# Side-chain requirements of a nanobody against a DUF2158 protein

A helical surface that mixes very small residues with charged and aromatic ones poses a problem of both shape and polarity. Glycine and alanine offer little for a binder to grip, while nearby charges are costly to bury without a partner. The target here, a DUF2158 domain-containing protein from Noviherbaspirillum, presented such a surface beside a stretch of loop. All structures and changes in binding described here were predicted, and none was measured.

Target sequence: MASVITHHSVRIVTLEPGDTVATQGLPGDIILEDIGRGWITHFIDEDGTVESYEDPFDTYNKALGSAKAAAEYQASGE

Starting nanobody (VHH): QVQLQESGGGLVQPGGSLRLSCAASGFTDSIFLYRWYRQAPGEEREFVAFIILERGLANYADSVKGRFTISRDNGKNTLYLQMNSLKPEDTAVYFCVADTEFGEDSWGQGTQVTVSS

Residues are numbered sequentially along each chain, not by an antibody scheme. In the starting model, the nanobody's three binding loops, CDR1 to CDR3, and two framework residues met the target's helical face between N61 and S76. CDR2 also reached the target loop at D55 and F57. Each new design was made from, and compared with, the best design so far.

## CDR3 and CDR1 at the helical face

The first substitution, G to N at position 103 in CDR3, was computed to be unfavorable. Both residues only grazed the target's N61, so the added amide found no firm partner. Elsewhere, the binder's F50 gained packing on target Y73, while its Y37 lost packing on E72. These shifts left the cause unclear.

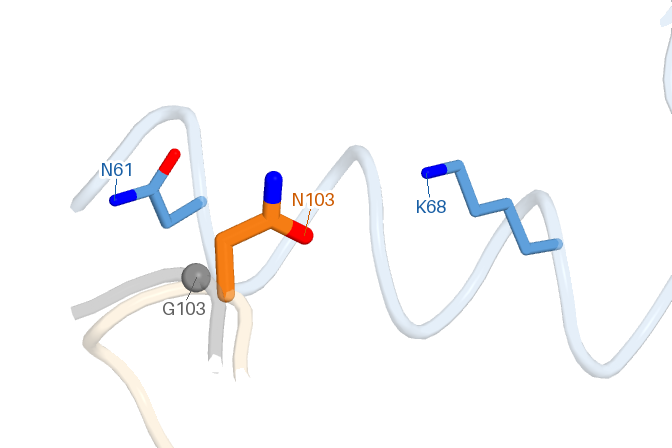
G to N at position 103 near target N61 and K68, with the old side chain in gray, the new one in orange and target residues in blue. Only one of the repeated predictions is pictured each time, with dashes for its possible hydrogen bonds; the text follows the consensus of the predictions, so the two can differ.

Combining F to Y at position 32 in CDR1 with E to D at position 101 in CDR3 gave a design inferior by the score. The binder's F32 had rested on target K62 and G65, and E101 had packed on K62 and made a backbone hydrogen bond to N61. The new complex could not be modelled confidently, and either the added hydroxyl or the shorter acid could have been responsible.

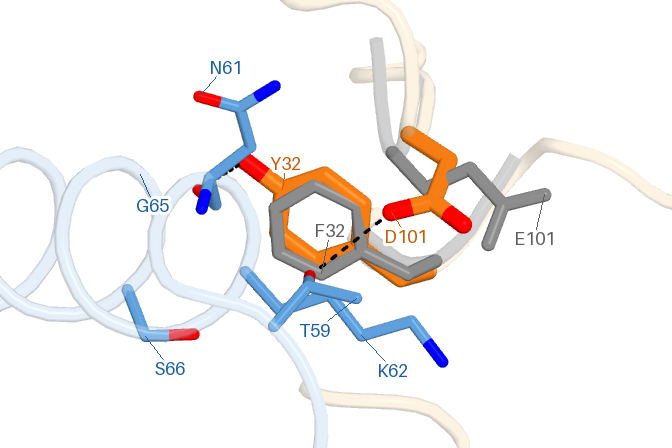
F to Y at position 32 and E to D at position 101, with target N61, K62, G65 and S66.

L to I at position 33 in CDR1 was computed to be strongly unfavorable. Leucine had packed on the target's A69, whereas isoleucine yielded no reliable binding geometry. Since the two are isomers, shape was the likely cause: isoleucine branches next to the backbone, where there may have been little room.

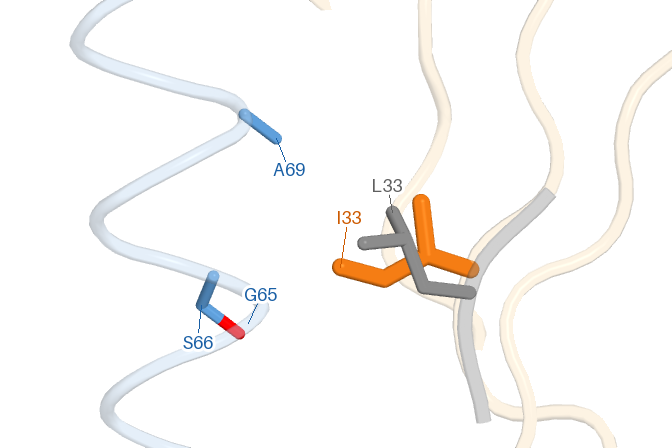
L to I at position 33, with target G65, S66 and A69.

## CDR2 and the neighboring loops

The design with N to Y at position 59 in CDR2 was superior by the score and became the best so far. Asparagine had scarcely reached the target's Y73. Tyrosine packed against it, and the binder's F50 now did so too. A larger, less polar side chain probably covered this aromatic ring more effectively.

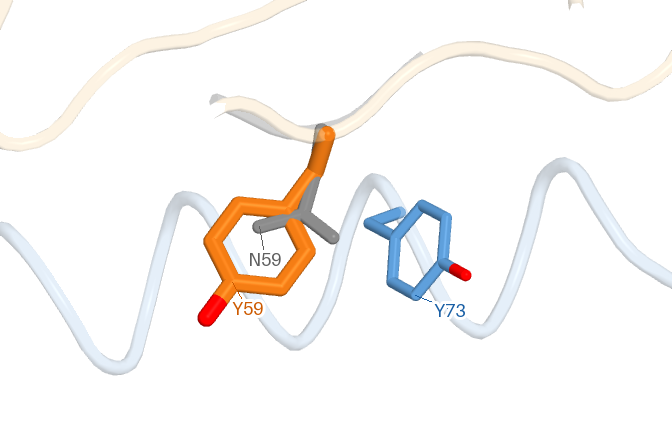
N to Y at position 59, with target Y73.

Next came F to S at position 32 in CDR1 and G to H at position 103 in CDR3, a pair computed to be highly unfavorable. No dependable pose emerged. Serine removed the ring that had covered target K62 and G65, and histidine added bulk near N61, but their effects could not be separated.

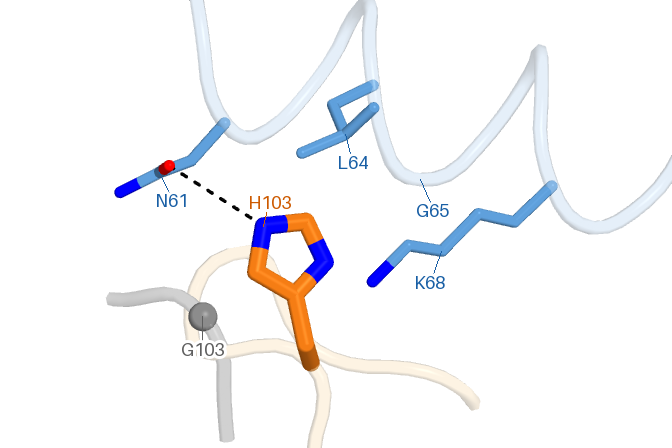
G to H at position 103, with target N61, L64, G65 and K68.

L to E at position 57 in CDR2 was computed to be favorable and was carried forward alongside Y59. Neither residue held a steady contact with the target, although the binder's framework F47 gained packing on target E72. The contacts did not readily explain the improvement; glutamate may simply have suited a position away from the target better than leucine.

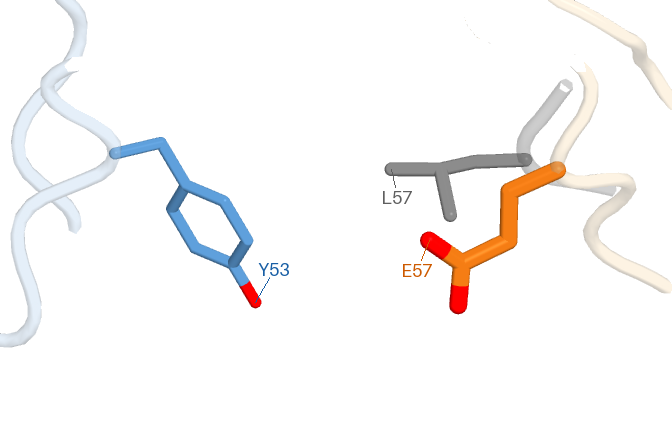
L to E at binder position 57, with target Y53.

With R to N at position 55 in CDR2, the design was far inferior by the score. Arginine had hydrogen-bonded to the backbone of the target's D55 and laid its long side chain on F57. Asparagine, for which the pose was uncertain, was probably too short to do the same.

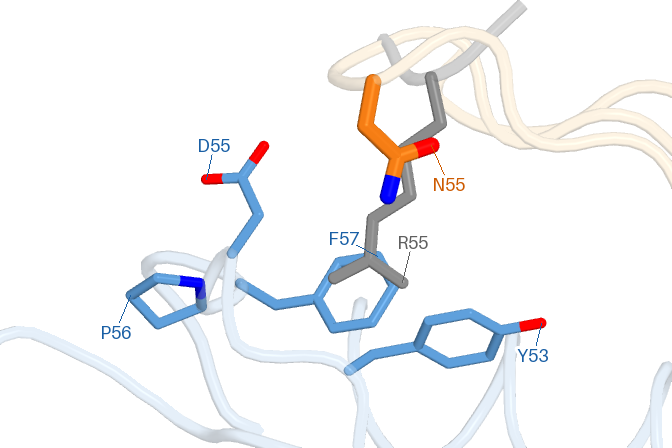
R to N at binder position 55, with target Y53, D55, P56 and F57.

R to S at position 55 was likewise computed to be very unfavorable. Serine lost both of arginine's contacts and merely brushed the target's Y53. The binder's L33 gained packing on target S66, but Y37 and F47 no longer packed on E72, nor F50 on Y73. Reach toward the target loop thus seemed to help seat the nanobody on the helical face as well.

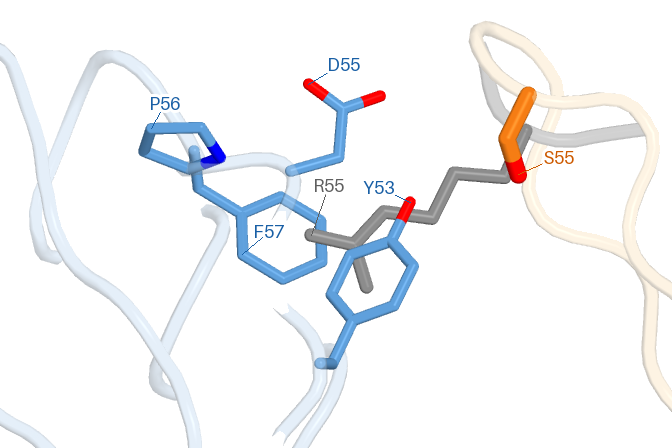
R to S at binder position 55, with target Y53, D55, P56 and F57.

## Around target N61, K62 and Y73

F to I at position 102 in CDR3 left the score essentially unchanged and was not retained. Both side chains had only marginal contact with the target's N61, suggesting that the ring had contributed little.

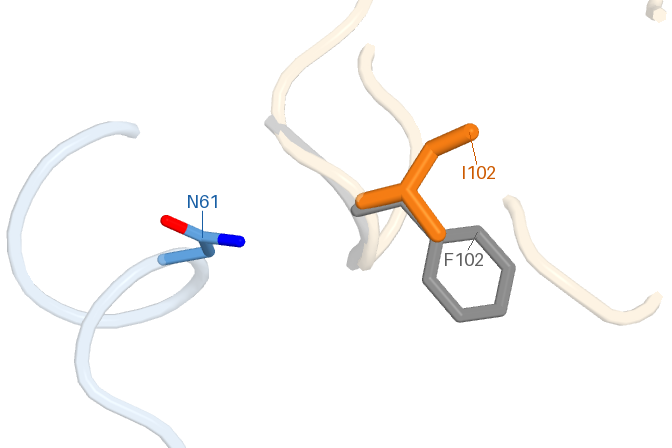
F to I at position 102, with target N61.

Two CDR1 substitutions, F to M at position 32 and R to L at position 35, were together computed to be severely unfavorable. The complex could not be placed with confidence. Methionine replaced the flat ring on target K62 and G65 with a flexible chain, and leucine could not reproduce arginine's salt bridge to E72. Leaving that acid unpaired was a plausible cost, though it was not tested alone.

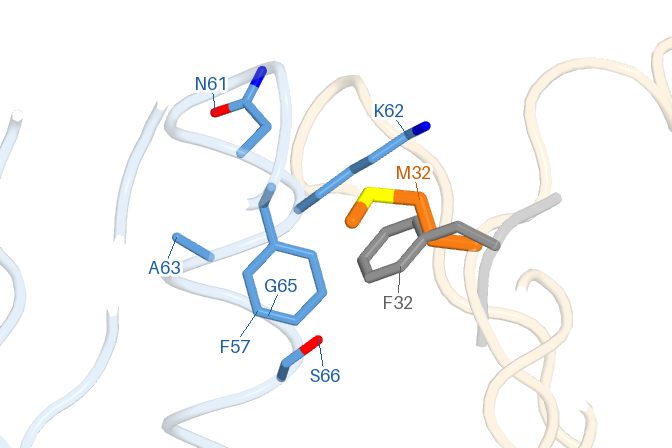
F to M at position 32, laid onto the earlier design's pose, with target F57, K62, G65 and S66.

The design carrying Y to R at position 59 in CDR2 was about level by the score, so tyrosine stayed. Arginine also packed on the target's Y73, as its hydrocarbon stem and flat guanidinium group allow.

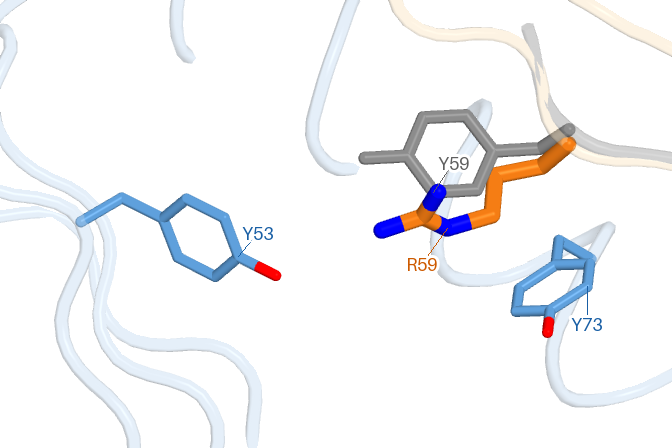
Y to R at position 59, with target Y53 and Y73.

Y to L at position 59 was also computed to be neutral and was set aside. Leucine kept the contact with target Y73. The binder's F47 lost packing on E72, F50 lost it on Y73, and E54 lay near the like charge of target D58, all without evident net cost. Position 59 apparently needed enough surface to pack on Y73, aromatic or not.

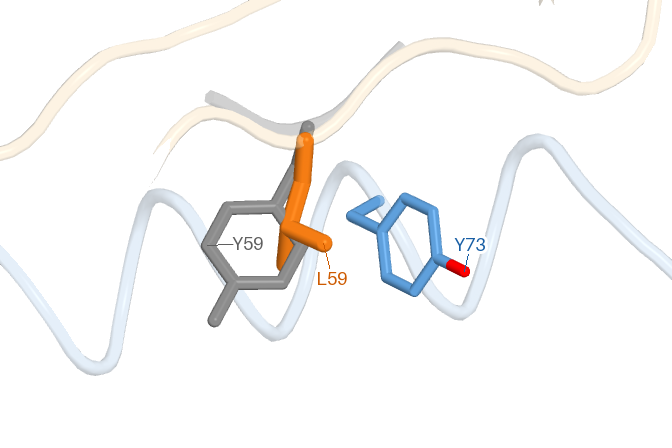
Y to L at position 59, with target Y73.

The score barely responded to E to Q at position 101 in CDR3, and glutamate was kept. Glutamine preserved the backbone hydrogen bond to the target's N61 and the packing on K62. It matches glutamate in length but is uncharged, so the charge seemed dispensable.

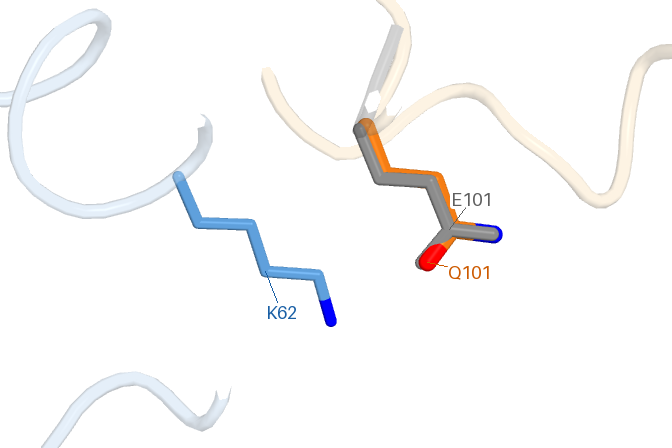
E to Q at position 101, with target K62.

F to T at position 102 in CDR3 made no appreciable computed difference and was not adopted. Threonine, like phenylalanine, lay at the fringe of the target's N61, where even a small polar side chain was tolerated.

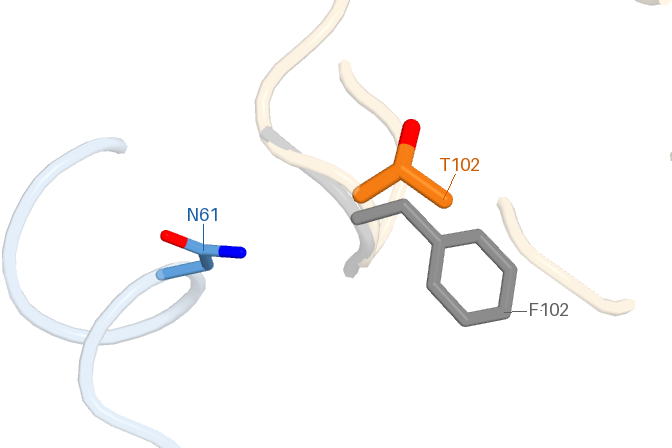
F to T at position 102, with target N61.

## The alanine patch and its surroundings

F to I at position 50 in CDR2 was markedly inferior by the score. Phenylalanine had spanned the target's A69, A70 and Y73, while isoleucine gave no trustworthy pose. Alanines leave a shallow surface, which a broad ring probably covered better than a short, branched chain could.

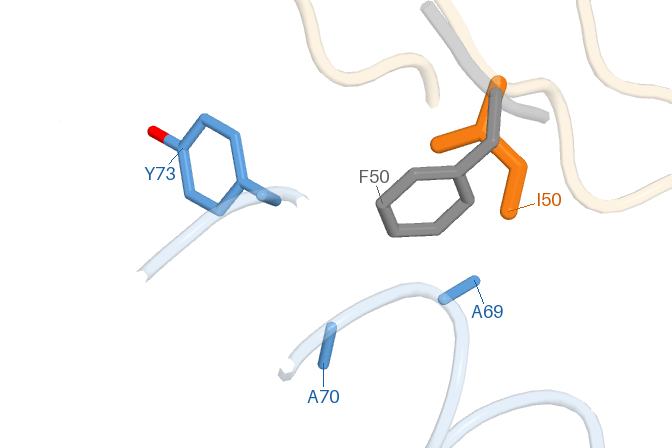
F to I at position 50, laid onto the earlier design's pose, with target A69, A70 and Y73.

R to K at position 35 in CDR1, together with F to Y at position 102 in CDR3, was computed to be roughly neutral, and neither was carried forward. Lysine kept the salt bridge to the target's E72 and packed on A69 and E72, while the binder's Y37 lost its packing on E72. Tyrosine at 102 remained peripheral to N61. Either positive residue appeared able to pair with E72.

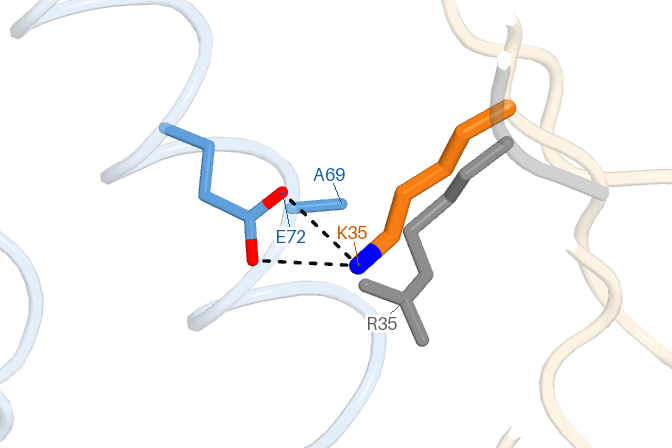
R to K at position 35, with target A69 and E72.

A design combining R to F at position 55 in CDR2 with F to D at position 102 in CDR3 was superior by the score and became the best so far. The binder's F55 gave up arginine's hydrogen bond but packed on target Y53, D55 and F57. The binder's I52 gained packing on Y53, while E54 lost it on F57. D102 still only skimmed N61. The wider packing made position 55 the likelier source of the gain, although neither substitution was isolated. Given the results with asparagine and serine, a large side chain seemed to matter more there than hydrogen bonding.

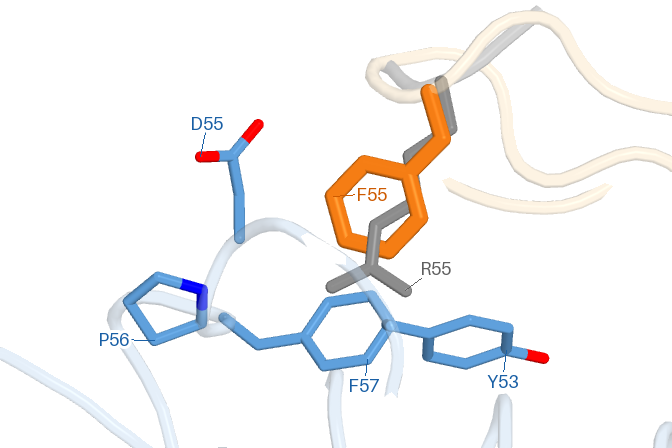
R to F at binder position 55, with target Y53, D55, P56 and F57.

F to M at position 50 in CDR2 was computed to be strongly unfavorable. The ring on target A69, A70 and Y73 was lost, and the pose became uncertain. As with isoleucine, hydrophobicity alone seemed insufficient without a flat, rigid surface.

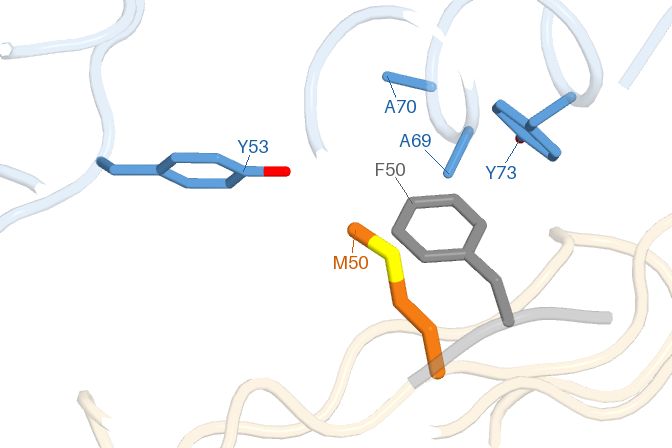
F to M at position 50, with target Y53, A69, A70 and Y73.

Pairing F to I at position 50 with F to Y at position 55, both in CDR2, produced a design far inferior by the score. Without a credible pose, neither the earlier packing on target A69, A70 and Y73 nor that on Y53, D55 and F57 could be confirmed. Isoleucine at 50 had already been damaging alone, so the result said little about tyrosine at 55.

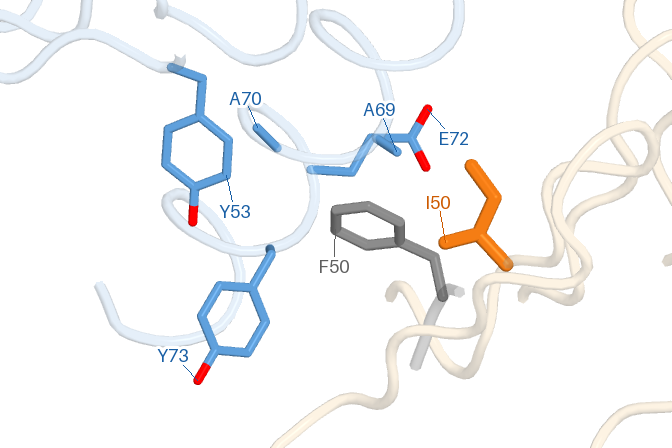
F to I at position 50, with target Y53, A69, A70, E72 and Y73.

## The interface as a whole

The best design overall carried four substitutions: R to F at position 55, L to E at 57, N to Y at 59 and F to D at 102. It was far superior to the start by the score, and its interface was predicted with confidence.

Final nanobody: QVQLQESGGGLVQPGGSLRLSCAASGFTDSIFLYRWYRQAPGEEREFVAFIILEFGEAYYADSVKGRFTISRDNGKNTLYLQMNSLKPEDTAVYFCVADTEDGEDSWGQGTQVTVSS

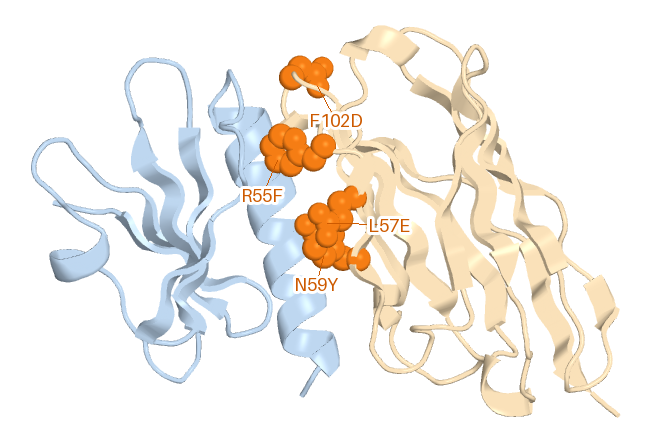
The final complex, with the target in pale blue, the binder in pale orange and the side chains that differ from the start as orange spheres.

The predictions favored closely shaped nonpolar side chains on the target's alanines: phenylalanine at binder position 50 over A69, A70 and Y73, and leucine at 33 over A69. They also favored a large residue at 55 against the target loop, with phenylalanine in the best design, and tyrosine, arginine or leucine at 59 against Y73. Glutamate was preferred to leucine at 57, for uncertain reasons.

The favored designs paired the target's charges. Target E72 took arginine or lysine from binder position 35 and a hydrogen bond from Y37, and in the final model K62 formed salt bridges with the binder's E54 and E101. Position 101 also accepted glutamine, and 102 tolerated varied side chains. The binder's F47 and I52 added packing, but like Y37 and E54 they were never varied.

The predictions argued against isoleucine at 33, isoleucine or methionine at 50, short polar residues at 55 and asparagine in place of glycine at 103. Keeping F32 against target K62 was also the safer choice, since every design that replaced it was computed to be unfavorable, though always with a second substitution present.